# Side-chain replacements in a minibinder against DinB

The binder covers a largely helical surface of the damage-inducible protein DinB from the Bacteroidota/Chlorobiota group, where nonpolar side chains lie among polar and charged ones. All structures and effects on binding described here are computed estimates, presumably reasonable but not measured.

Target sequence: MIALKKQYRLTQQARVELLNYCGTIKPEDLHKEIAGFNDSTIAGMLLHIANTYHFWLKRFAGKQEFEYFDEKNISDINDMKKIFELTDKLVMSFLNSYPYHTTRIKGEIFWLKTDKTFNVLELFTHVLTHEFHHKGQIMTMTRILGYTPVDADIIQFN

Starting binder, 66 residues: SEPLSEEEKEQLRWSLRQFAKHIKNLAPGEPDAQRELMKHMRAVYRALLGNDEEAFMRLVREAQAQ

Co-folded model of the target and the binder:
Amino acid sequence: MIALKKQYRLTQQARVELLNYCGTIKPEDLHKEIAGFNDSTIAGMLLHIANTYHFWLKRFAGKQEFEYFDEKNISDINDMKKIFELTDKLVMSFLNSYPYHTTRIKGEIFWLKTDKTFNVLELFTHVLTHEFHHKGQIMTMTRILGYTPVDADIIQFN
Amino acid sequence: SEPLSEEEKEQLRWSLRQFAKHIKNLAPGEPDAQRELMKHMRAVYRALLGNDEEAFMRLVREAQAQ
């Protein structure tokens, strides 16, 4: 479990750089729909990352309801940073609650009306892979809007 | 840093295979997603191995052999 916690901390560092970068673009562009992304917005994609963490780790694994984060409640990047602070607490609580990565977790996937079982490693790997995929899409979206992406060596090592 | 147990190394090999599958399944039009997944895989797994390039490349080869 030390390896998973270290993985998440490095993911947090990468996300801080992404959020700082998004804070340098015009606030209205965070909400601009981009046709090549099924009319998604940068803010919507960031919330999709957070909502995926909360669905899998809070609702599926933790059996707790949560309200999906809605783009309508995002005025600027600081609102997004607060959401990811909540997400960080959730991830650490999940990893602390499941000290063995092989622990199997059964939960409901309500839109499929079925139960599924995944272990801790599977859930953790899924939400991390999901985040980095959408981080890349966000970078593409900023390029489409005319911004030059900062080369964030986001995972810089000590 | 403390060495990883064989169980921990197997966790990393499995996770590395999932990242590799995800990268392989990206459409050719997602170079930024490919780059971020590759950067994450390399940087994080190297850090977990003490930033040892040879240890990382061995882990990659072992993951690919399974």

Each variant is made from the working design, the best so far, and compared with it. Replacements always refer to the binder and carry forward only where stated.

## Contacts along helices 1 and 2

Ser15Glu/His40Asn changes a helix 1 serine that grazes target Leu121 and Thr125, and a helix 2 histidine resting on target Phe132. The predicted effect is that binding gets much weaker. No reliable pose emerges, so lost ring packing and an ill-placed charge are only possible causes.

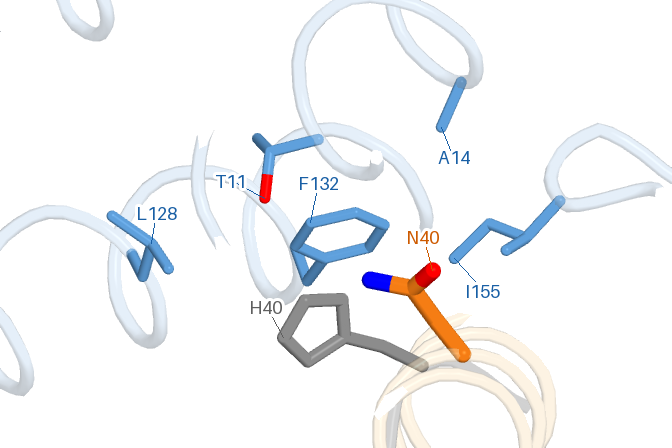
His40Asn overlaid on the earlier pose near target Phe132, with the old side chain gray, the new one orange and target residues blue. These views use one predicted model apiece and draw its polar contacts as dashes; the text follows the consensus of the predictions, so the two can differ.

Ala43Lys/Leu48Arg alters helix 2, where Ala43 meets target Ile155 and Phe157, and Leu48 lies against target Lys6. The complex is predicted to bind far less tightly than the working design. Its geometry is uncertain, but positive charges plausibly suit neither a nonpolar patch nor a neighboring lysine.

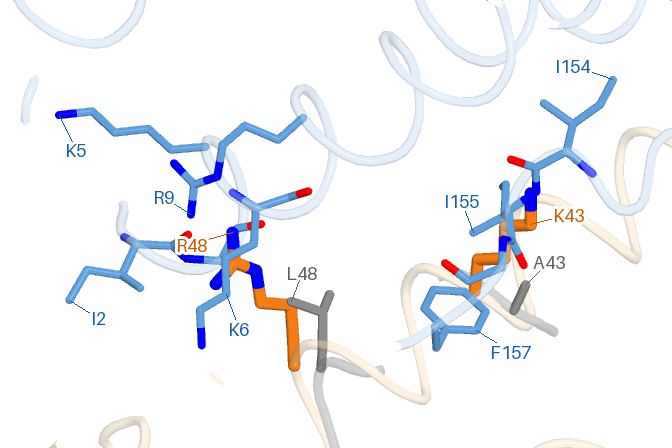
Ala43Lys/Leu48Arg overlaid on the earlier pose near target Lys6, Ile155 and Phe157.

Ser15Trp/Ala33Leu/Leu48Asp replaces Ser15, near target Thr125, along with the helix 2 residues touching target His133 and Lys6. This variant is expected to engage the target much less strongly. It has no dependable placement; crowding or lost nonpolar contact could be responsible.

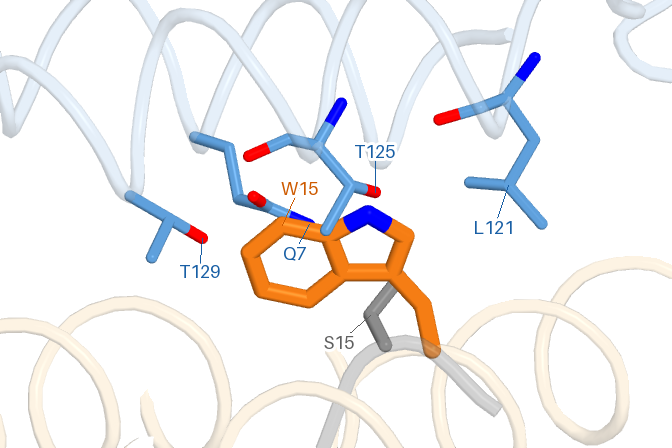
Ser15Trp overlaid on the earlier pose near target Leu121 and Thr125.

Glu7Ala/Arg35Leu removes a helix 1 glutamate that brushes target His101 and a helix 2 arginine close to the like charge of target Arg143. Predicted binding gets neither stronger nor weaker. Neither new residue keeps a steady contact, suggesting that both positions are peripheral, and the working design stays unchanged.

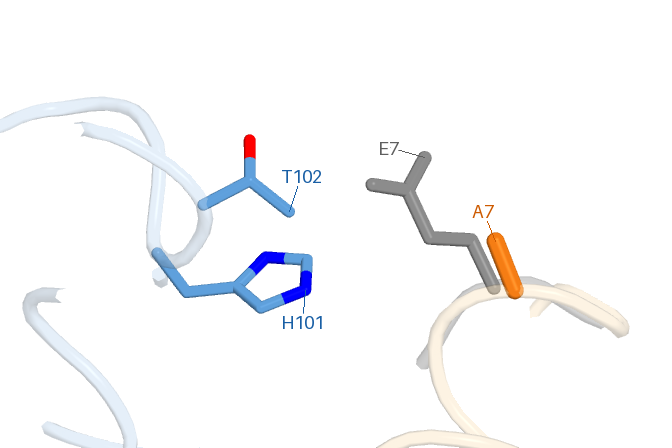
Glu7Ala near target His101 and Thr102.

Leu26Lys/Glu30Met/His40Phe changes the helix 1 leucine against target His133, the loop glutamate hydrogen-bonded to target His133 and Gln137, and the histidine on target Phe132. The modelled complex binds less tightly. The pose is unresolved, though methionine is unlikely to reproduce the glutamate's hydrogen bonds.

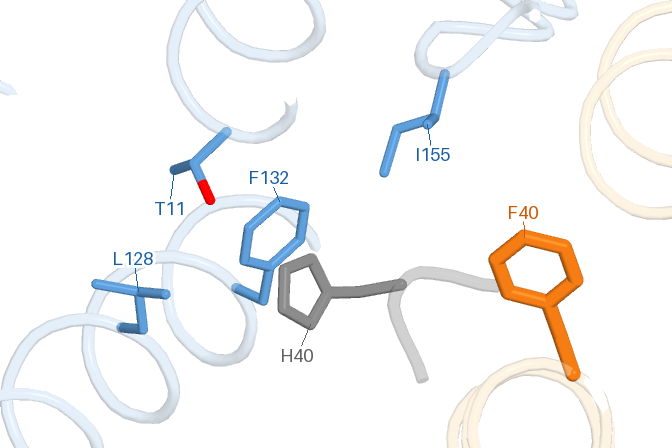
His40Phe overlaid on the earlier pose near target Thr11 and Phe132.

Glu7Leu/Gln11Asn/Trp14Lys alters helix 1, where Glu7 grazes target His101, Gln11 hydrogen-bonds to it, and Trp14 covers target Leu121, Glu122 and Thr125. The variant is predicted to engage far less strongly. No clear arrangement results, but losing the broad tryptophan ring is a plausible cost.

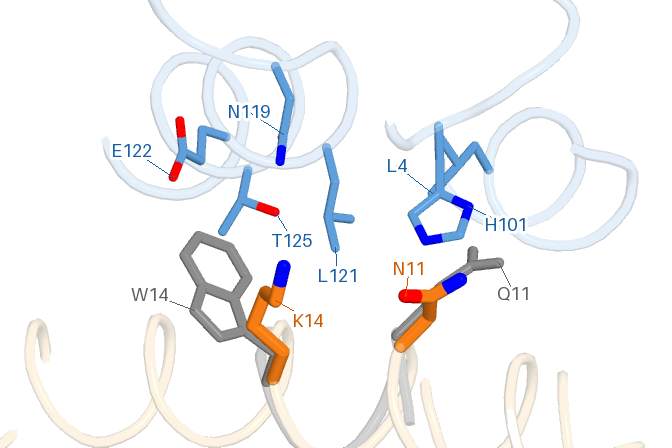
Gln11Asn/Trp14Lys overlaid on the earlier pose near target His101, Leu121 and Glu122.

## The surface around target Phe132, His133 and Lys135

Glu7Ser/Glu30Asp/Glu36Arg changes the glutamate near target His101, shortens the one bonded to target His133 and Gln137, and reverses the charge of a helix 2 residue salt-bridged to target Lys135. The predicted effect is weaker binding. With the placement uncertain, repulsion from that lysine is only a conjecture.

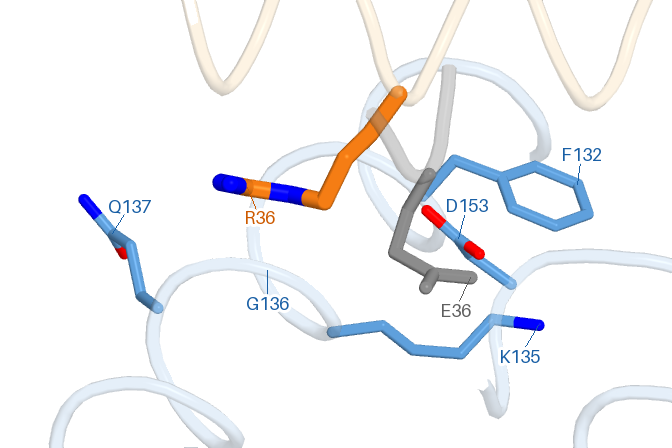
Glu36Arg near target Lys135 and Gly136.

Glu30Met/His40Phe/Val44Thr replaces the same loop glutamate, the histidine on target Phe132, and a helix 2 valine touching target Gln7 and Leu10. The complex is computed to bind less tightly. It lacks a trustworthy pose, and lost hydrogen bonds cannot be separated from the added polarity at position 44.

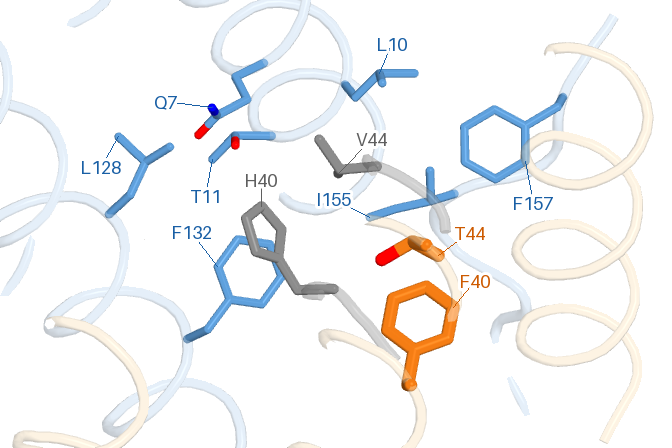
His40Phe/Val44Thr overlaid on the earlier pose near target Gln7, Leu10 and Phe132.

Leu26Met alone changes the helix 1 residue lying against target His133. The variant is predicted to engage the target more strongly and becomes the working design. Met26 keeps that contact, and binder Glu36 now reaches target Met139. The flexible, unbranched methionine may let the neighboring interface settle more closely.

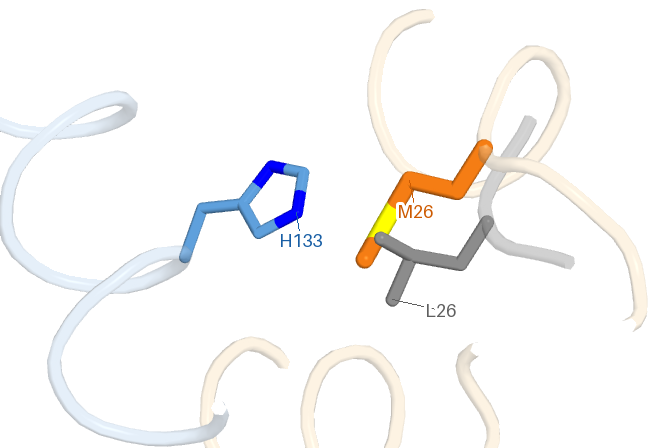
Leu26Met beside target His133.

Arg17Glu/His40Phe changes a helix 1 arginine with no lasting target contact and the histidine that now both touches target Phe132 and hydrogen-bonds to target Lys135. The expected effect is much weaker binding, and no reliable pose is found. Every Phe40 variant so far fares poorly, hinting that histidine's polar ring matters, although none isolates the replacement.

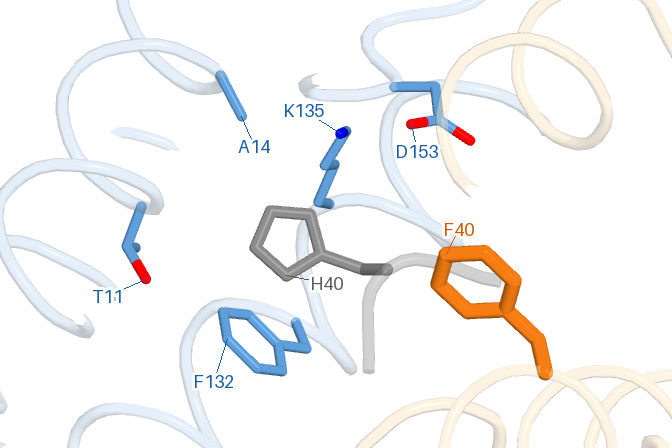
His40Phe overlaid on the earlier pose near target Phe132 and Lys135.

## The target-facing side of helix 2

Asp32Asn/Leu37Phe/Lys39Arg falls entirely within helix 2. Asp32 hydrogen-bonds to target Thr140 and pairs with target Arg143, Leu37 sits on target Thr129 and Phe132, and Lys39 pairs with target Asp151. The complex is predicted to bind far more tightly, and all three replacements carry forward.

Phe37 keeps the leucine's partners and adds target His133. Asn32 hydrogen-bonds to target Thr140 and Arg143, while Arg39 forms a salt bridge with target Glu17 and sits near the like charge of target Lys135. Elsewhere, binder Leu4 and Leu12 gain contact with target Ala3, and binder Phe19 with target Leu128, although Glu36 and Ala47 of the binder lose some packing. Fuller packing may explain the gain, but this variant alone cannot assign credit.

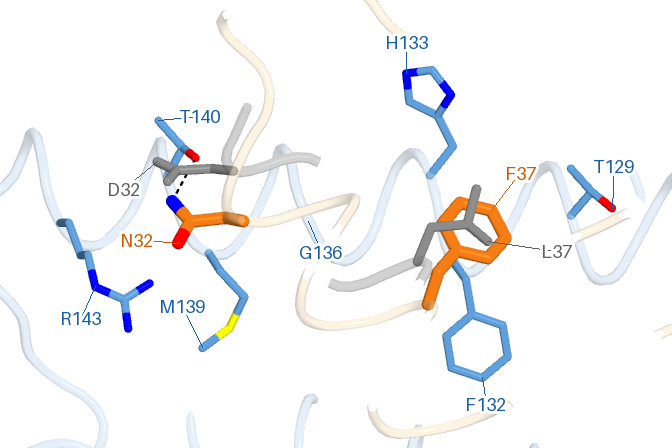
Asp32Asn/Leu37Phe near target Thr129, Phe132, His133, Thr140 and Arg143.

Asn32Asp/Arg39Lys reverts the asparagine bonded to target Thr140 and Arg143 and the arginine paired with target Glu17. The variant is expected to engage more strongly and becomes the working design. Asp32 regains its salt bridge to target Arg143, and Lys39 pairs with both target Glu17 and Asp151, which probably accounts for the improvement. This design differs from the Leu26Met variant only by Leu37Phe, so the large predicted gain between those two belongs to Phe37.

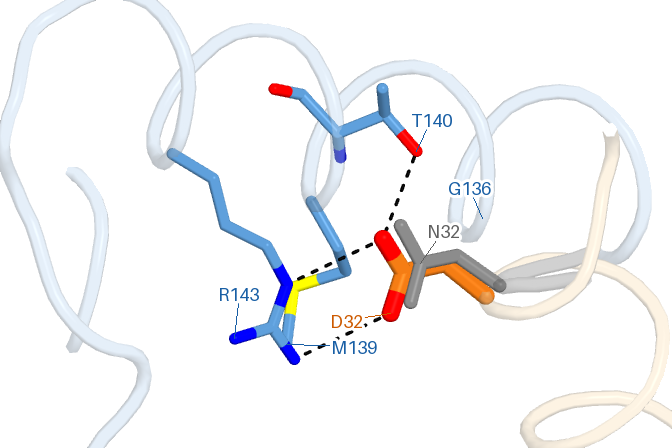
Asn32Asp near target Met139, Thr140 and Arg143.

His40Asn/Leu48Ala shrinks the histidine now nestled against target Leu10, Thr11 and Phe132, and the leucine on target Lys6. The computed effect is that binding gets much weaker. The binder cannot be placed with confidence; both smaller side chains presumably leave target surface uncovered.

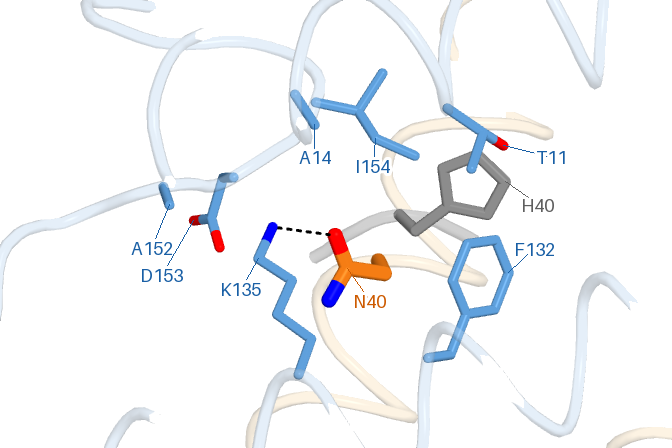
His40Asn near target Thr11, Phe132 and Lys135.

Glu36Lys/Ala47Lys replaces the glutamate paired with target Lys135 and an alanine skimming target Leu10. The modelled complex binds less tightly. The binder shifts, with Lys36 on target Gly136 and Met139, close to target Arg143, and Lys47 on target Leu10. Binder Leu4 and Leu12 leave target Ala3. Trading a salt bridge for repulsion is a likely contributor.

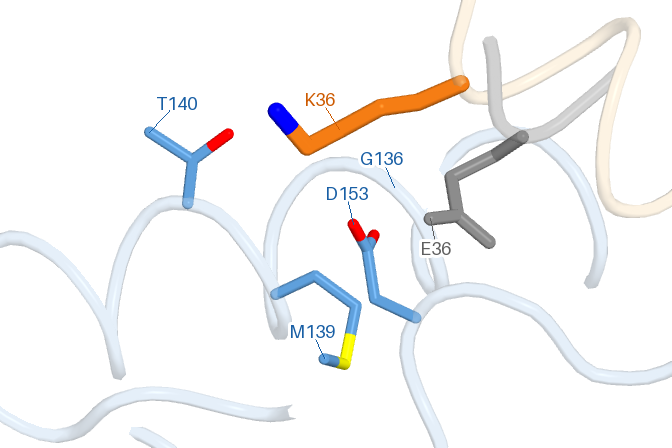
Glu36Lys near target Gly136 and Met139, with the old binder overlaid on the new pose.

Phe37Leu/Ala43Asp changes the ring on target Thr129, Phe132 and His133, and an alanine that now just reaches target Leu10. The variant is predicted to engage far less strongly. Leu37 keeps the same partners and Asp43 grazes target Ile155 and Gln156, but binder Leu4 and Leu12 again lose target Ala3. This fits the earlier benefit of Phe37, although the aspartate may add its own cost.

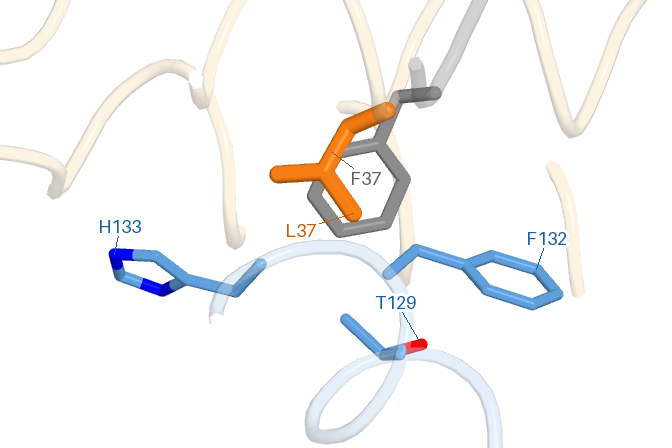
Phe37Leu against target Thr129, Phe132 and His133.

Gln11Val/Glu36Tyr replaces the helix 1 glutamine hydrogen-bonded to target His101 and the glutamate paired with target Lys135. The expected effect is weaker binding. Val11 touches target Leu4, His101 and Leu121, while Tyr36 lies along target Phe132, Lys135 and Gly136 and hydrogen-bonds to the backbone of target Ala14. These additions apparently do not repay the polar interactions lost.

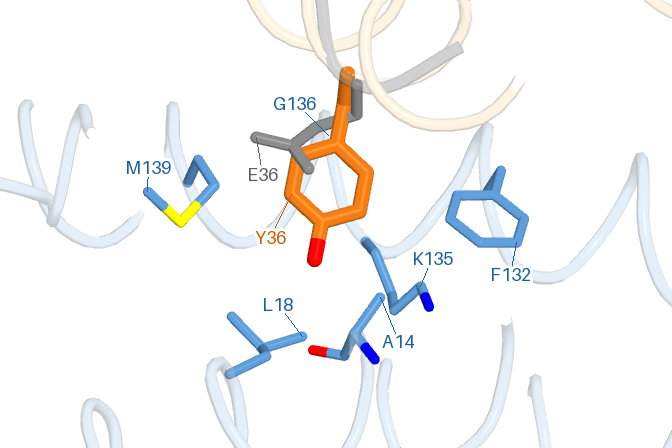
Glu36Tyr near target Ala14, Phe132 and Lys135.

Glu36Asp shortens the partner of target Lys135 while keeping its charge. The complex is computed to bind far less tightly. Asp36 instead pairs with target Arg143 and touches target Met139, while binder Asp32 loses its packing against target Gly136 and Met139. Position 36 therefore seems to need reach as well as negative charge.

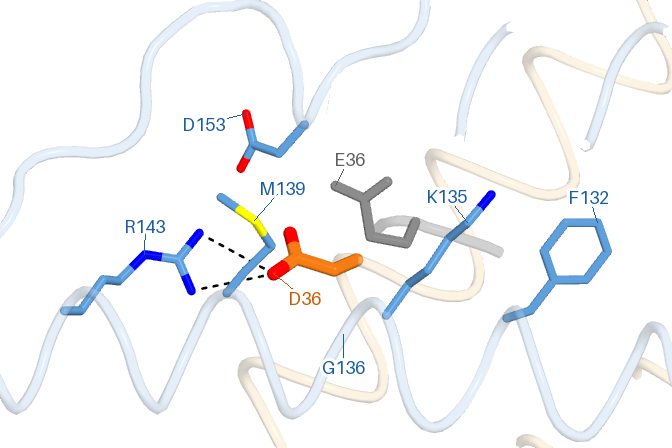
Glu36Asp near target Lys135, Met139 and Arg143.

## Packing around target Thr129 and His133

Phe19Met/Met26Lys changes the helix 1 residues resting on target Leu128 and Thr129, and on target His133, respectively. The variant is predicted to engage more strongly, and both replacements carry forward. Met19 keeps the ring's partners, whereas Lys26 only brushes target His133. Binder His22 now lies against that histidine, and binder Glu36 against target Gly136. A small repacking may be responsible, but neither replacement can be credited alone.

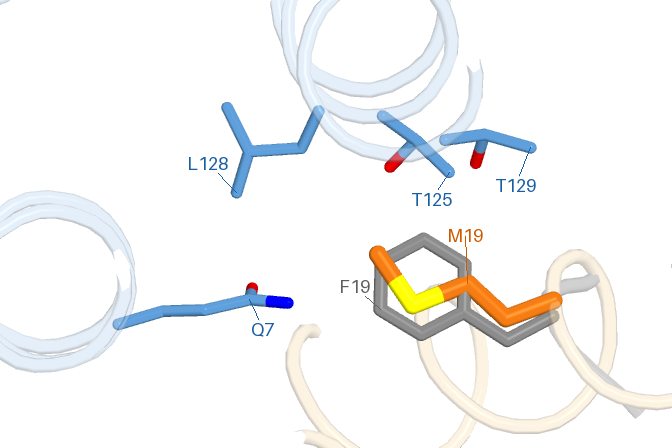
Phe19Met near target Leu128 and Thr129.

Phe37Ile/Leu59Phe replaces the ring on target Thr129, Phe132 and His133, and a helix 3 leucine without steady target contact. The complex is expected to bind about as tightly as the working design, which is retained. Ile37 touches target Phe132 and His133, and Phe59 stays off the interface. Unless Phe59 compensates indirectly, shape may matter more than aromaticity at position 37.

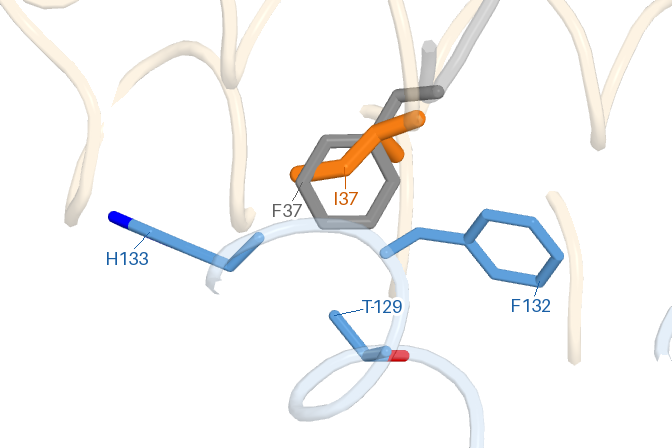
Phe37Ile near target Thr129, Phe132 and His133.

## The interface as a whole

The best design carries Phe19Met/Leu26Lys/Leu37Phe and is predicted to bind far more strongly than the starting binder, with a confidently modelled interface.

Final sequence: SEPLSEEEKEQLRWSLRQMAKHIKNKAPGEPDAQREFMKHMRAVYRALLGNDEEAFMRLVREAQAQ

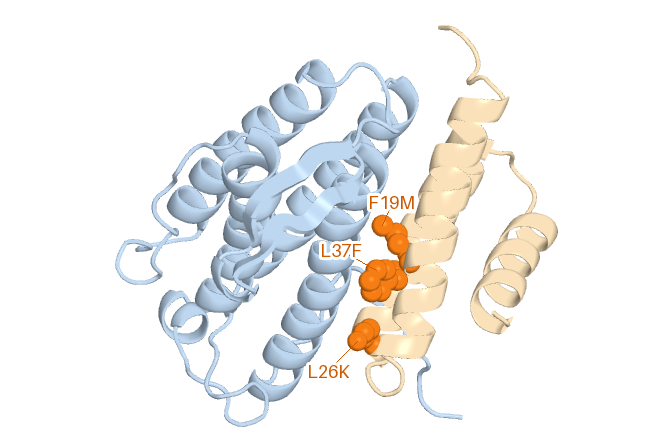
The final complex, with the target pale blue, the binder pale orange and side chains that differ from the start as orange spheres.

The predictions favor a well-fitted hydrophobic side chain at binder position 37, against target Thr129, Phe132 and His133. Phenylalanine clearly outperforms leucine, and isoleucine appears tolerated. Nearby, the binder benefits from Met19 and Lys26 as a pair.

Around this center, the predictions favor complementary charges on the binder: a full-length glutamate at 36 for target Lys135 and, tested together, aspartate at 32 for target Arg143 and lysine at 39 for target Asp151. They also support keeping binder Gln11 and Glu30 for hydrogen bonds, Trp14 and Leu48 for packing, and His40 for both, although that evidence comes from combined replacements. Binder positions 7, 35 and 59 appear permissive.

The clearest change to avoid is shortening Glu36. Variants that reverse its charge, replace His40, enlarge Ser15, or put a charge at binder position 43 or 48 are also all predicted to bind more weakly.